# Fitting an antibody to a TNase-like domain

A surface that mixes exposed hydrocarbon with charged side chains poses a double problem: a binder must cover the greasy parts without stranding the charges. Our target, a TNase-like domain-containing protein from Sphingosinicella microcystinivorans, offers such a surface across its helices and loops. The structures and outcomes here are all computed, with no binding measurements behind them.

Target: MFAAALILSCIAPSVHDGDSLRCQGERVRLVGIDAPEMADSPRCKDGRRARSDCHEGRAVTSRDLLRSLTRGEVRCTVTGRDTYGRVLARCVSDGVDLNKAMLRAGMARRYR

Starting antibody Fv: VH: DVQLQESGPSLVKPSQTLSLTCSVTGDSIEYFVGSWIRKFPGNRLEYMGYVYIRDITNYNPSLKSRISITRDTSKNQYYLDLNSVTTEDTATYYCANIFLDYWGQGTLVTVSA VL: DIVLTQSPATLSVTPGNSVSLSCRASQSISYDLHWYQQKSHESPRLLIKAASERVSGIPSRFSGSGSGTDFTLSINSVETEDFGMYFCQQYYSYPPTFGGGTKLEIK

The two are predicted to dock like this:
């Protein structure tokens, strides 16, 4: 086995919701968690998400907390890609595991 | 199961600082977002603010920097300080998680000369 | 701040009858309206989240409906343990705010 881990690193990445950020030009999804969706997201506008998953206030709170956690360097260890080209990753900022921090804060739920 | 318990003085004099503790058992507060809410006489509820890791805070603007919410992971506690209290701050104070799914038992604080 | 107005302030009901409690928001809050029960000497207990999603362990006689500005909590066949205060709460816009409450009491 000769695979090396793919690591993306960036400073103060763009954060669009509580489980997504943009790093080195890649759309990154925090693997294993699912944050509330912004009301204007395509998934909420097209009716494919349950109403309970489209909470504007909870989505904004979740996004803003992830933004607060990512004001410095963020390092993302890639675990895969989804069918839409988003990088699936586990990310760390200042020693904080972002996937765990968002889940444990109640800002996201486990995603199977 | 996570449990929350408020503690602190039941009587505070006007102009003093009201200081309360939320003690958390059943899990570490390392990744816990701790909130404070108060219920005034007459059943009006007011969300006061929250604290998270690296002392990330967000306070209700109505409290105009009188409020400070802090945490001590080593004691598994977070704290409320409310400065310059008046009789209008008499209320039952609760601690809770960020989206108010579960609450402590509450503690009545009376502000009286 | 978003103002939530609950009506009626007091609702007297004979056990076994059904009731509806109203919550109106000062602006649209989509579905971001949550219902709590608080009995004497207890802390608030979340019943319904996101207007209509019953929390696990809450009896099926509790249901919520509405969106935008008008929301309703319904209790089918009120039981004696249901008497107490009911609050609606929004988390659409910071800060979260609460309604003034409806007291459900025995007739």

Antibody residues carry H: or L: for the heavy or light chain, and target residues have no prefix. Numbering is sequential along each chain. Each trial mutates the running best, initially this Fv, and is compared with it.

## Trial 1

L:S30W leaves predicted binding about the same. In CDR-L1, the indole reaches Ala39, where serine had no steady contact, but L:Ser52 loses its hydrogen bond to Arg51. Gains and losses may cancel, and the starting design stays.

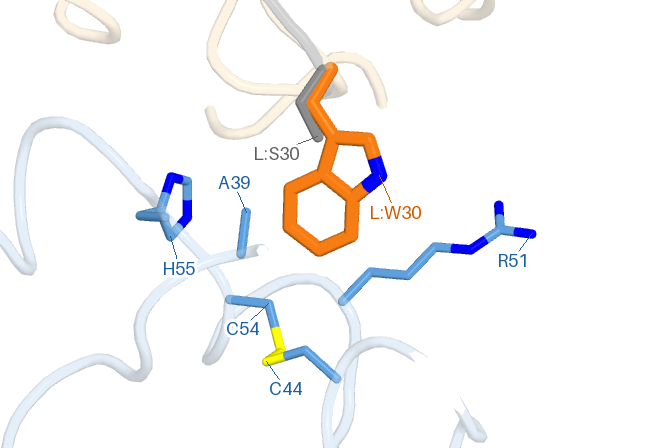
L:S30W near Ala39, Arg51 and Cys54, with the old side chain gray, the new one orange and target residues blue. Throughout, dashed lines are the polar contacts of just the one model drawn; only those that persist from model to model count as bonds in the text.

## Trial 2

H:Y52V, L:D32Y and L:E53L are strongly disfavored by the calculation. Originally, H:Tyr52 lies against Leu65, Leu69 and Ala105, while L:Asp32 and L:Glu53 hydrogen-bond to Gly57 and Ser52, respectively. The variant cannot be placed reliably, so its contacts offer no explanation.

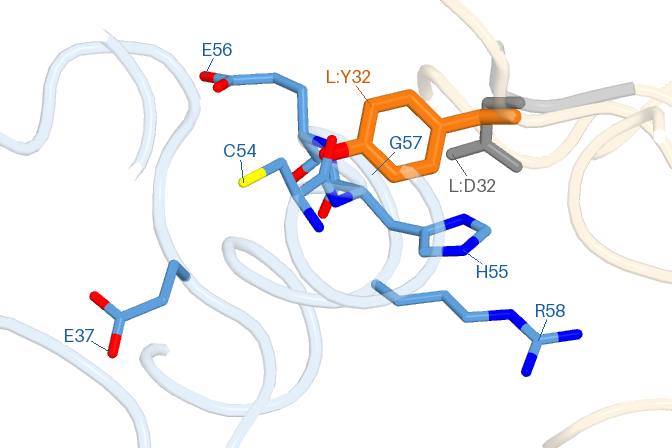
L:D32Y, laid onto the earlier design's pose, near His55, Glu56 and Gly57.

## Trial 3

H:Y52D gives a poorer predicted binder. Aspartate in this CDR-H2 position still touches Leu65 and hydrogen-bonds to Ser68, but gives up Leu69, Ala105 and the bond to the Ala101 backbone. A short, charged group is probably poor cover for this hydrophobic patch.

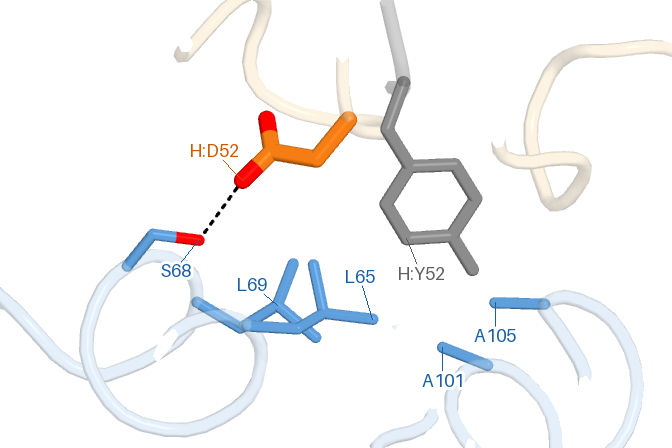
H:Y52D with Leu65, Ser68, Leu69 and Ala105.

## Trial 4

With L:Y91D, predicted affinity increases. The CDR-L3 tyrosine only grazed Gly57, Arg58 and Thr61, whereas aspartate forms a salt bridge with Arg58. L:His34 also gains a hydrogen bond to that arginine, and L:Asp32 one to the Glu56 backbone. Pairing the positive charge seems worth more than a loosely placed ring. This becomes the running best.

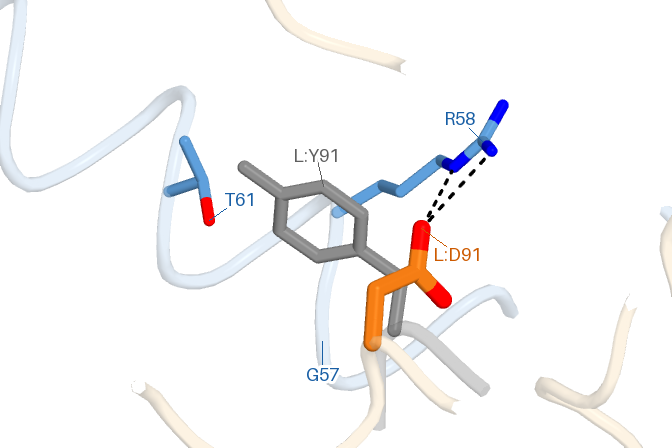
L:Y91D beside Gly57, Arg58 and Thr61.

## Trial 5

H:F32M with H:Y52F makes little difference to computed binding. H:Met32 merely brushes Arg104 and Ala105, where phenylalanine had no steady contact. H:Phe52 loses the hydrogen bond to Ala101 but covers Leu65, Leu69 and Ala105, suggesting that the ring matters more than the hydroxyl. Neither mutation is kept.

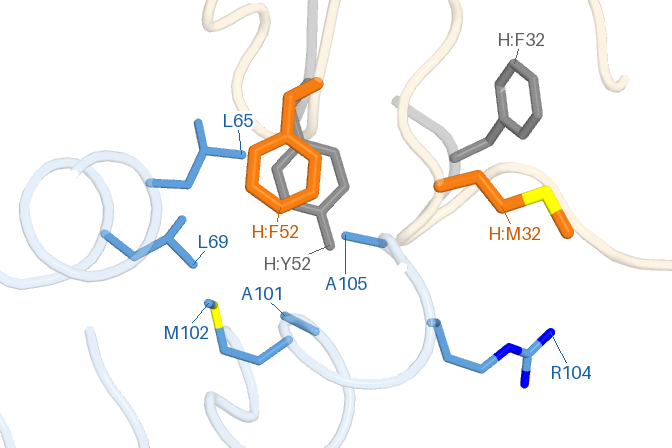
H:Y52F and H:F32M near Leu65, Leu69, Arg104 and Ala105.

## Trial 6

Computed binding goes down sharply with H:I98V, L:D32G and L:E53L. H:Val98 keeps the contact with Met107, but L:Leu53 loosens against Ser52. Glycine gives up L:Asp32's packing on His55 and its hydrogen bonds to the Glu56 and Gly57 backbone. That polar anchor is a plausible cause, though it is not tested alone.

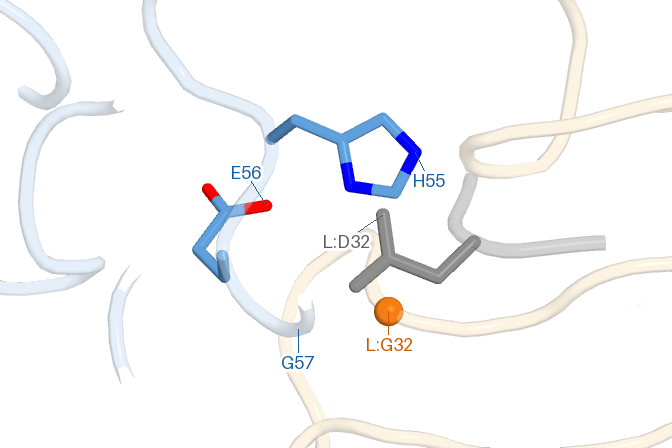
L:D32G beside His55, Glu56 and Gly57.

## Trial 7

H:I56V is predicted to impair binding. One carbon smaller, this CDR-H2 side chain keeps Ser68 but no longer reaches Leu69. H:Ile53 also leaves Leu69, and H:Tyr31 loses its backbone hydrogen bond to Ala105. Isoleucine's extra reach may help seat the heavy chain.

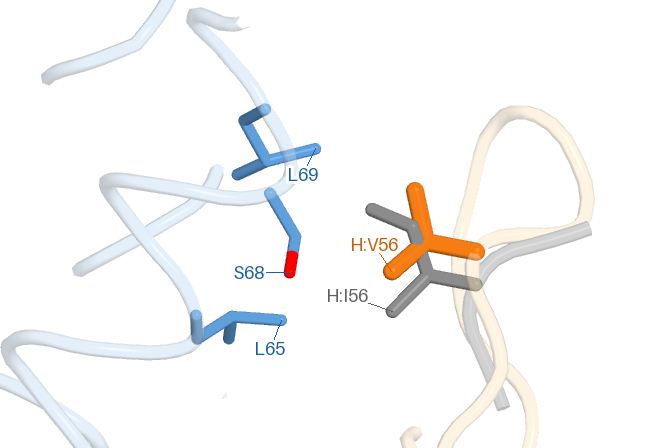
H:I56V with Leu65, Ser68 and Leu69.

## Trial 8

H:D55G together with L:S30W is favored by the calculation. Position H:55 has no steady target contact either way, while L:Trp30 now spreads over Ala39, Cys44, Cys54 and His55. That broad packing could help, but tryptophan alone was neutral in the starting design. The difference might come from the glycine or from L:Asp91, acquired since then. Both mutations join the running best.

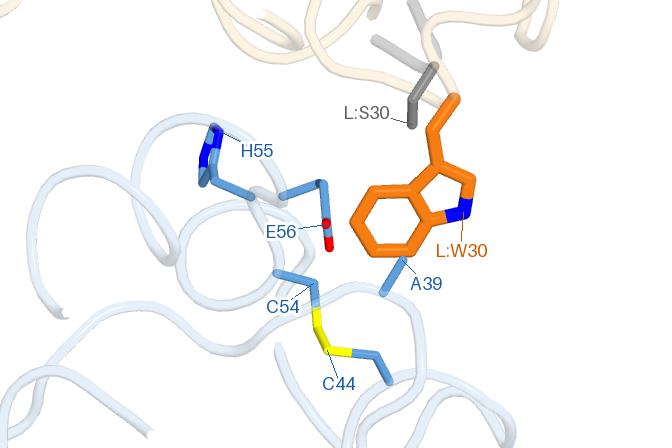
L:S30W with Ala39, Cys44, Cys54 and His55.

## Trial 9

The pair H:I56G and L:Y92K makes a far poorer predicted binder. Glycine abandons the isoleucine's contacts with Ser68 and the nearby leucines, and H:Tyr52 slips from Ala101 and Ala105. L:Lys92 rests against Glu56 as tyrosine did, without forming a salt bridge. The lost packing fits trial 7, although lysine may share responsibility.

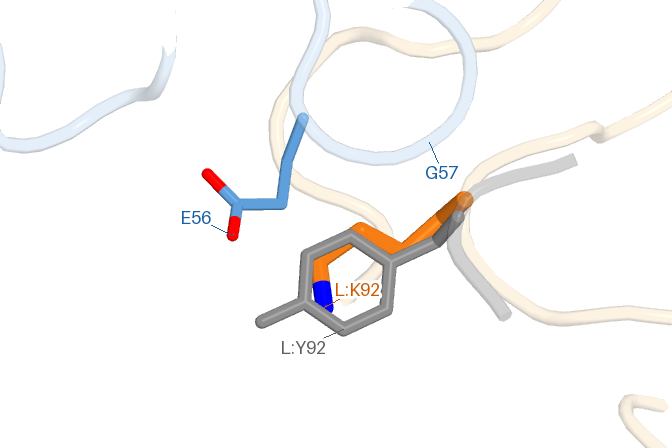
L:Y92K beside Glu56 and Gly57.

## Trial 10

Predicted affinity decreases steeply with H:I53T, H:F99T and L:Y92F. H:Thr53 loses Val96 and scarcely reaches Leu69. In CDR-H3, H:Thr99 keeps Arg58 but loses Met107, while L:Phe92 preserves the Glu56 contact. The small, polar threonines probably leave hydrophobic surface uncovered, though the individual effects cannot be separated.

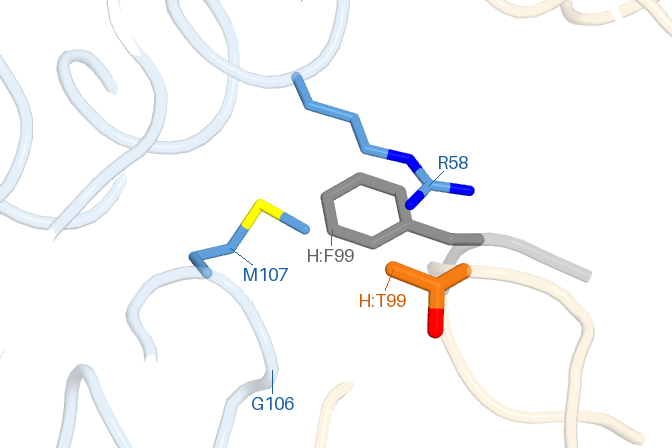
H:F99T near Arg58, Gly106 and Met107.

## Trial 11

H:S28G plus L:Y31R has no clear effect on predicted affinity. Position H:28 remains marginal to Arg104. L:Arg31 touches Ala50 and hydrogen-bonds to the Arg51 backbone, where tyrosine had no steady contact in the running best. Nearby positive charge may offset these additions. The pair is not retained.

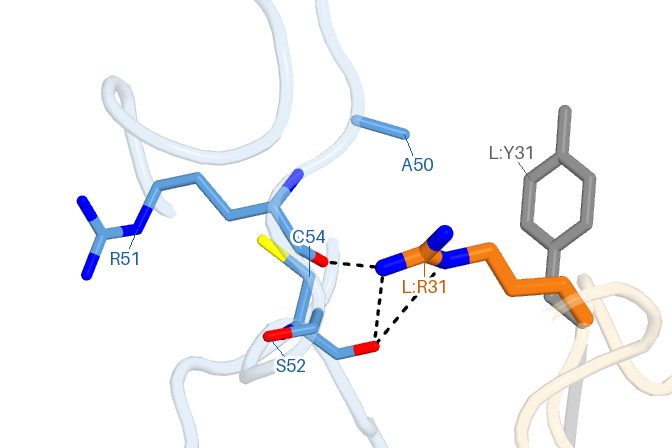
L:Y31R near Ala50, Arg51 and Ser52.

## Trial 12

The calculation heavily disfavors H:Y31W, H:I53T and H:F99I together. Beforehand, H:Tyr31 lies along Lys100, Ala101 and Arg104, H:Ile53 covers Leu69 and Val96, and H:Phe99 spans Arg58 and Met107. Reshaping all these packing sites leaves no dependable model of the complex, so the cause is unresolved.

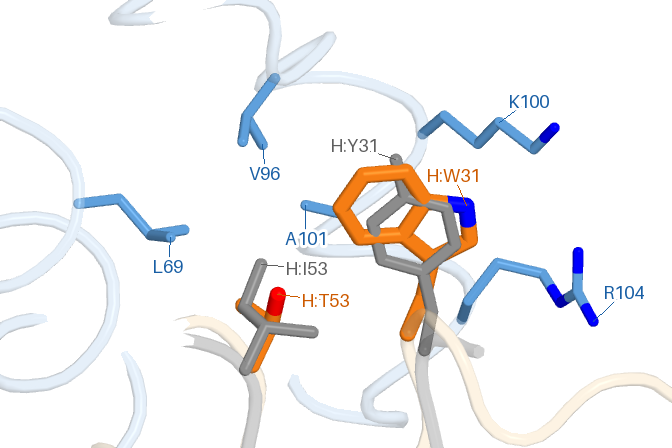
H:Y31W and H:I53T near Leu69, Val96, Lys100 and Arg104.

## Trial 13

H:Y50Q and L:Y92T are predicted to impair binding severely. Glutamine loses the tyrosine's faint contact with Thr61 and Leu65, and threonine only skims Glu56, which the ring had covered. H:Tyr31 and H:Tyr52 also lose their backbone-directed hydrogen bonds. Either replaced ring may have helped support the wider interface.

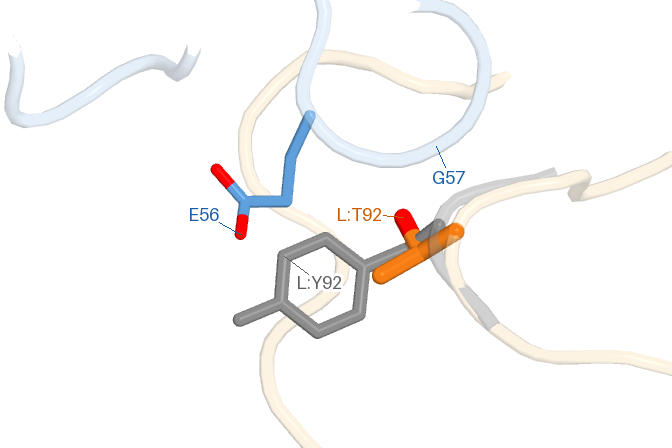
L:Y92T beside Glu56 and Gly57.

## Trial 14

Computed binding goes up with H:Y52F, H:I98V and H:F99W. H:Phe52 keeps the hydrophobic patch covered without the Ala101 hydrogen bond, and H:Val98 still meets Met107. H:Trp99 retains Arg58 and Met107, adds Thr61 and hydrogen-bonds to the Gly106 backbone. The indole, larger and able to donate a hydrogen bond, is an attractive explanation, but it is not isolated. All three mutations are carried forward.

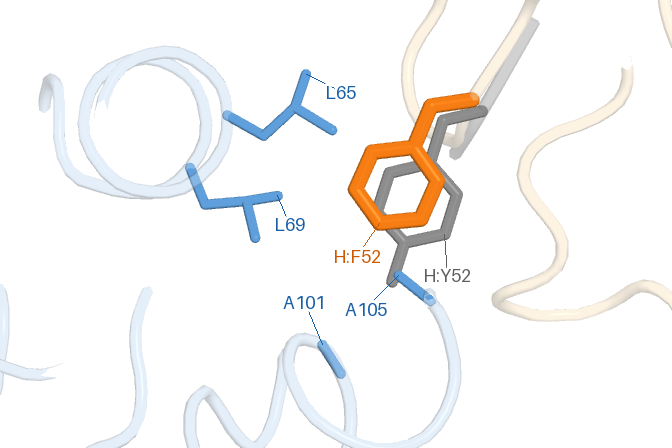
H:Y52F with Leu65, Leu69, Ala101 and Ala105.

## Trial 15

Combining H:Y50I and L:W30R yields a poorer predicted binder. Isoleucine loses the contact that H:Tyr50 now makes with Leu65. Arginine keeps Ala39 but loses tryptophan's packing against Arg51 and Cys54, and L:Asp91 no longer hydrogen-bonds to His55. Reduced aromatic coverage at either position could account for this.

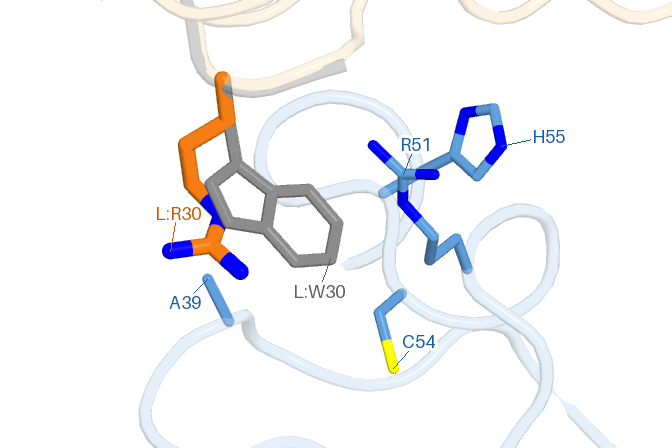
L:W30R near Ala39, Arg51, Cys54 and His55.

## Trial 16

H:S28G alone leaves computed binding essentially unchanged. The CDR-H1 serine only grazes Arg104, so losing that contact apparently costs little, consistent with trial 11. The running best keeps serine.

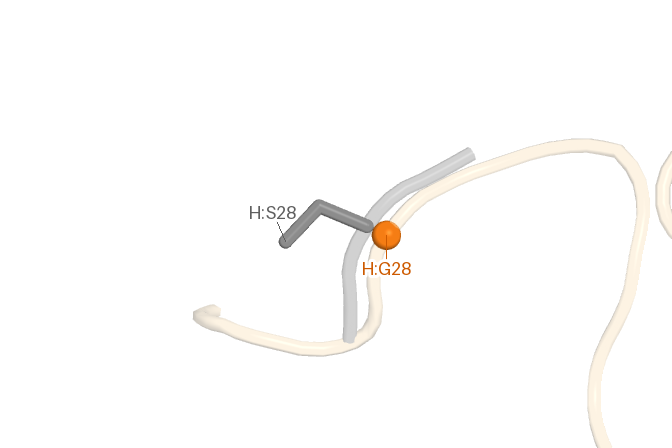
H:S28G, with no target residue close enough to be drawn.

## Trial 17

With H:Y31W, H:F52V and L:Y31E, predicted affinity decreases greatly. The original rings contact the Lys100–Arg104 stretch, the Leu65 patch and Arg51, respectively. No trustworthy pose emerges to explain the result. H:Trp31 and H:Val52 have each appeared in an earlier variant that could not be placed, which makes them suspects without establishing a cause.

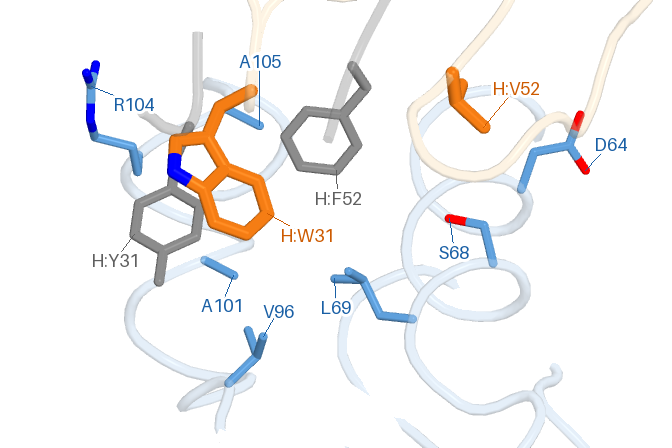
H:Y31W and H:F52V near Leu69, Ala101, Arg104 and Ala105.

## The final design

The overall best comes from trial 14 and carries H:Y52F, H:D55G, H:I98V, H:F99W, L:S30W and L:Y91D. It is a far better predicted binder than the start, with a confidently modelled interface.

Final sequence: VH: DVQLQESGPSLVKPSQTLSLTCSVTGDSIEYFVGSWIRKFPGNRLEYMGYVFIRGITNYNPSLKSRISITRDTSKNQYYLDLNSVTTEDTATYYCANVWLDYWGQGTLVTVSA VL: DIVLTQSPATLSVTPGNSVSLSCRASQSIWYDLHWYQQKSHESPRLLIKAASERVSGIPSRFSGSGSGTDFTLSINSVETEDFGMYFCQQDYSYPPTFGGGTKLEIK

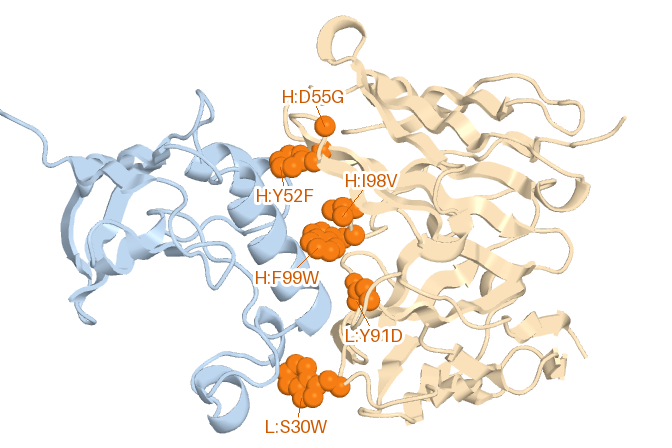
The final complex, with the target pale blue, the binder pale orange and side chains that differ from the start as orange spheres.

## What this target wants

The predictions favor hydrophobic cover from the heavy chain: an aromatic ring at H:52 over Leu65, Leu69 and Ala105, with isoleucines at H:53 and H:56. The preferred model also places H:Tyr50 on Leu65, H:Tyr31 along Lys100 and Arg104, and H:Trp99 between Arg58 and Met107, beside a small aliphatic residue at H:98.

Among polar contacts, the clearest computed gain comes from aspartate at L:91, paired with Arg58. H:Asp27 with Arg104 and H:Arg54 with Asp94 form salt bridges too, though neither is tested. L:Asp32 bonds to the backbone at Glu56, while L:Trp30 and L:Tyr92 supply aromatic packing nearby.

The calculations discourage aspartate at H:52 and shortening H:56. Less certainly, because the mutations came in groups, they discourage threonine at H:53, tryptophan at H:31, and replacing L:Asp32, H:Tyr50 or L:Tyr92. They also argue against smaller, nonaromatic side chains where rings now cover the target.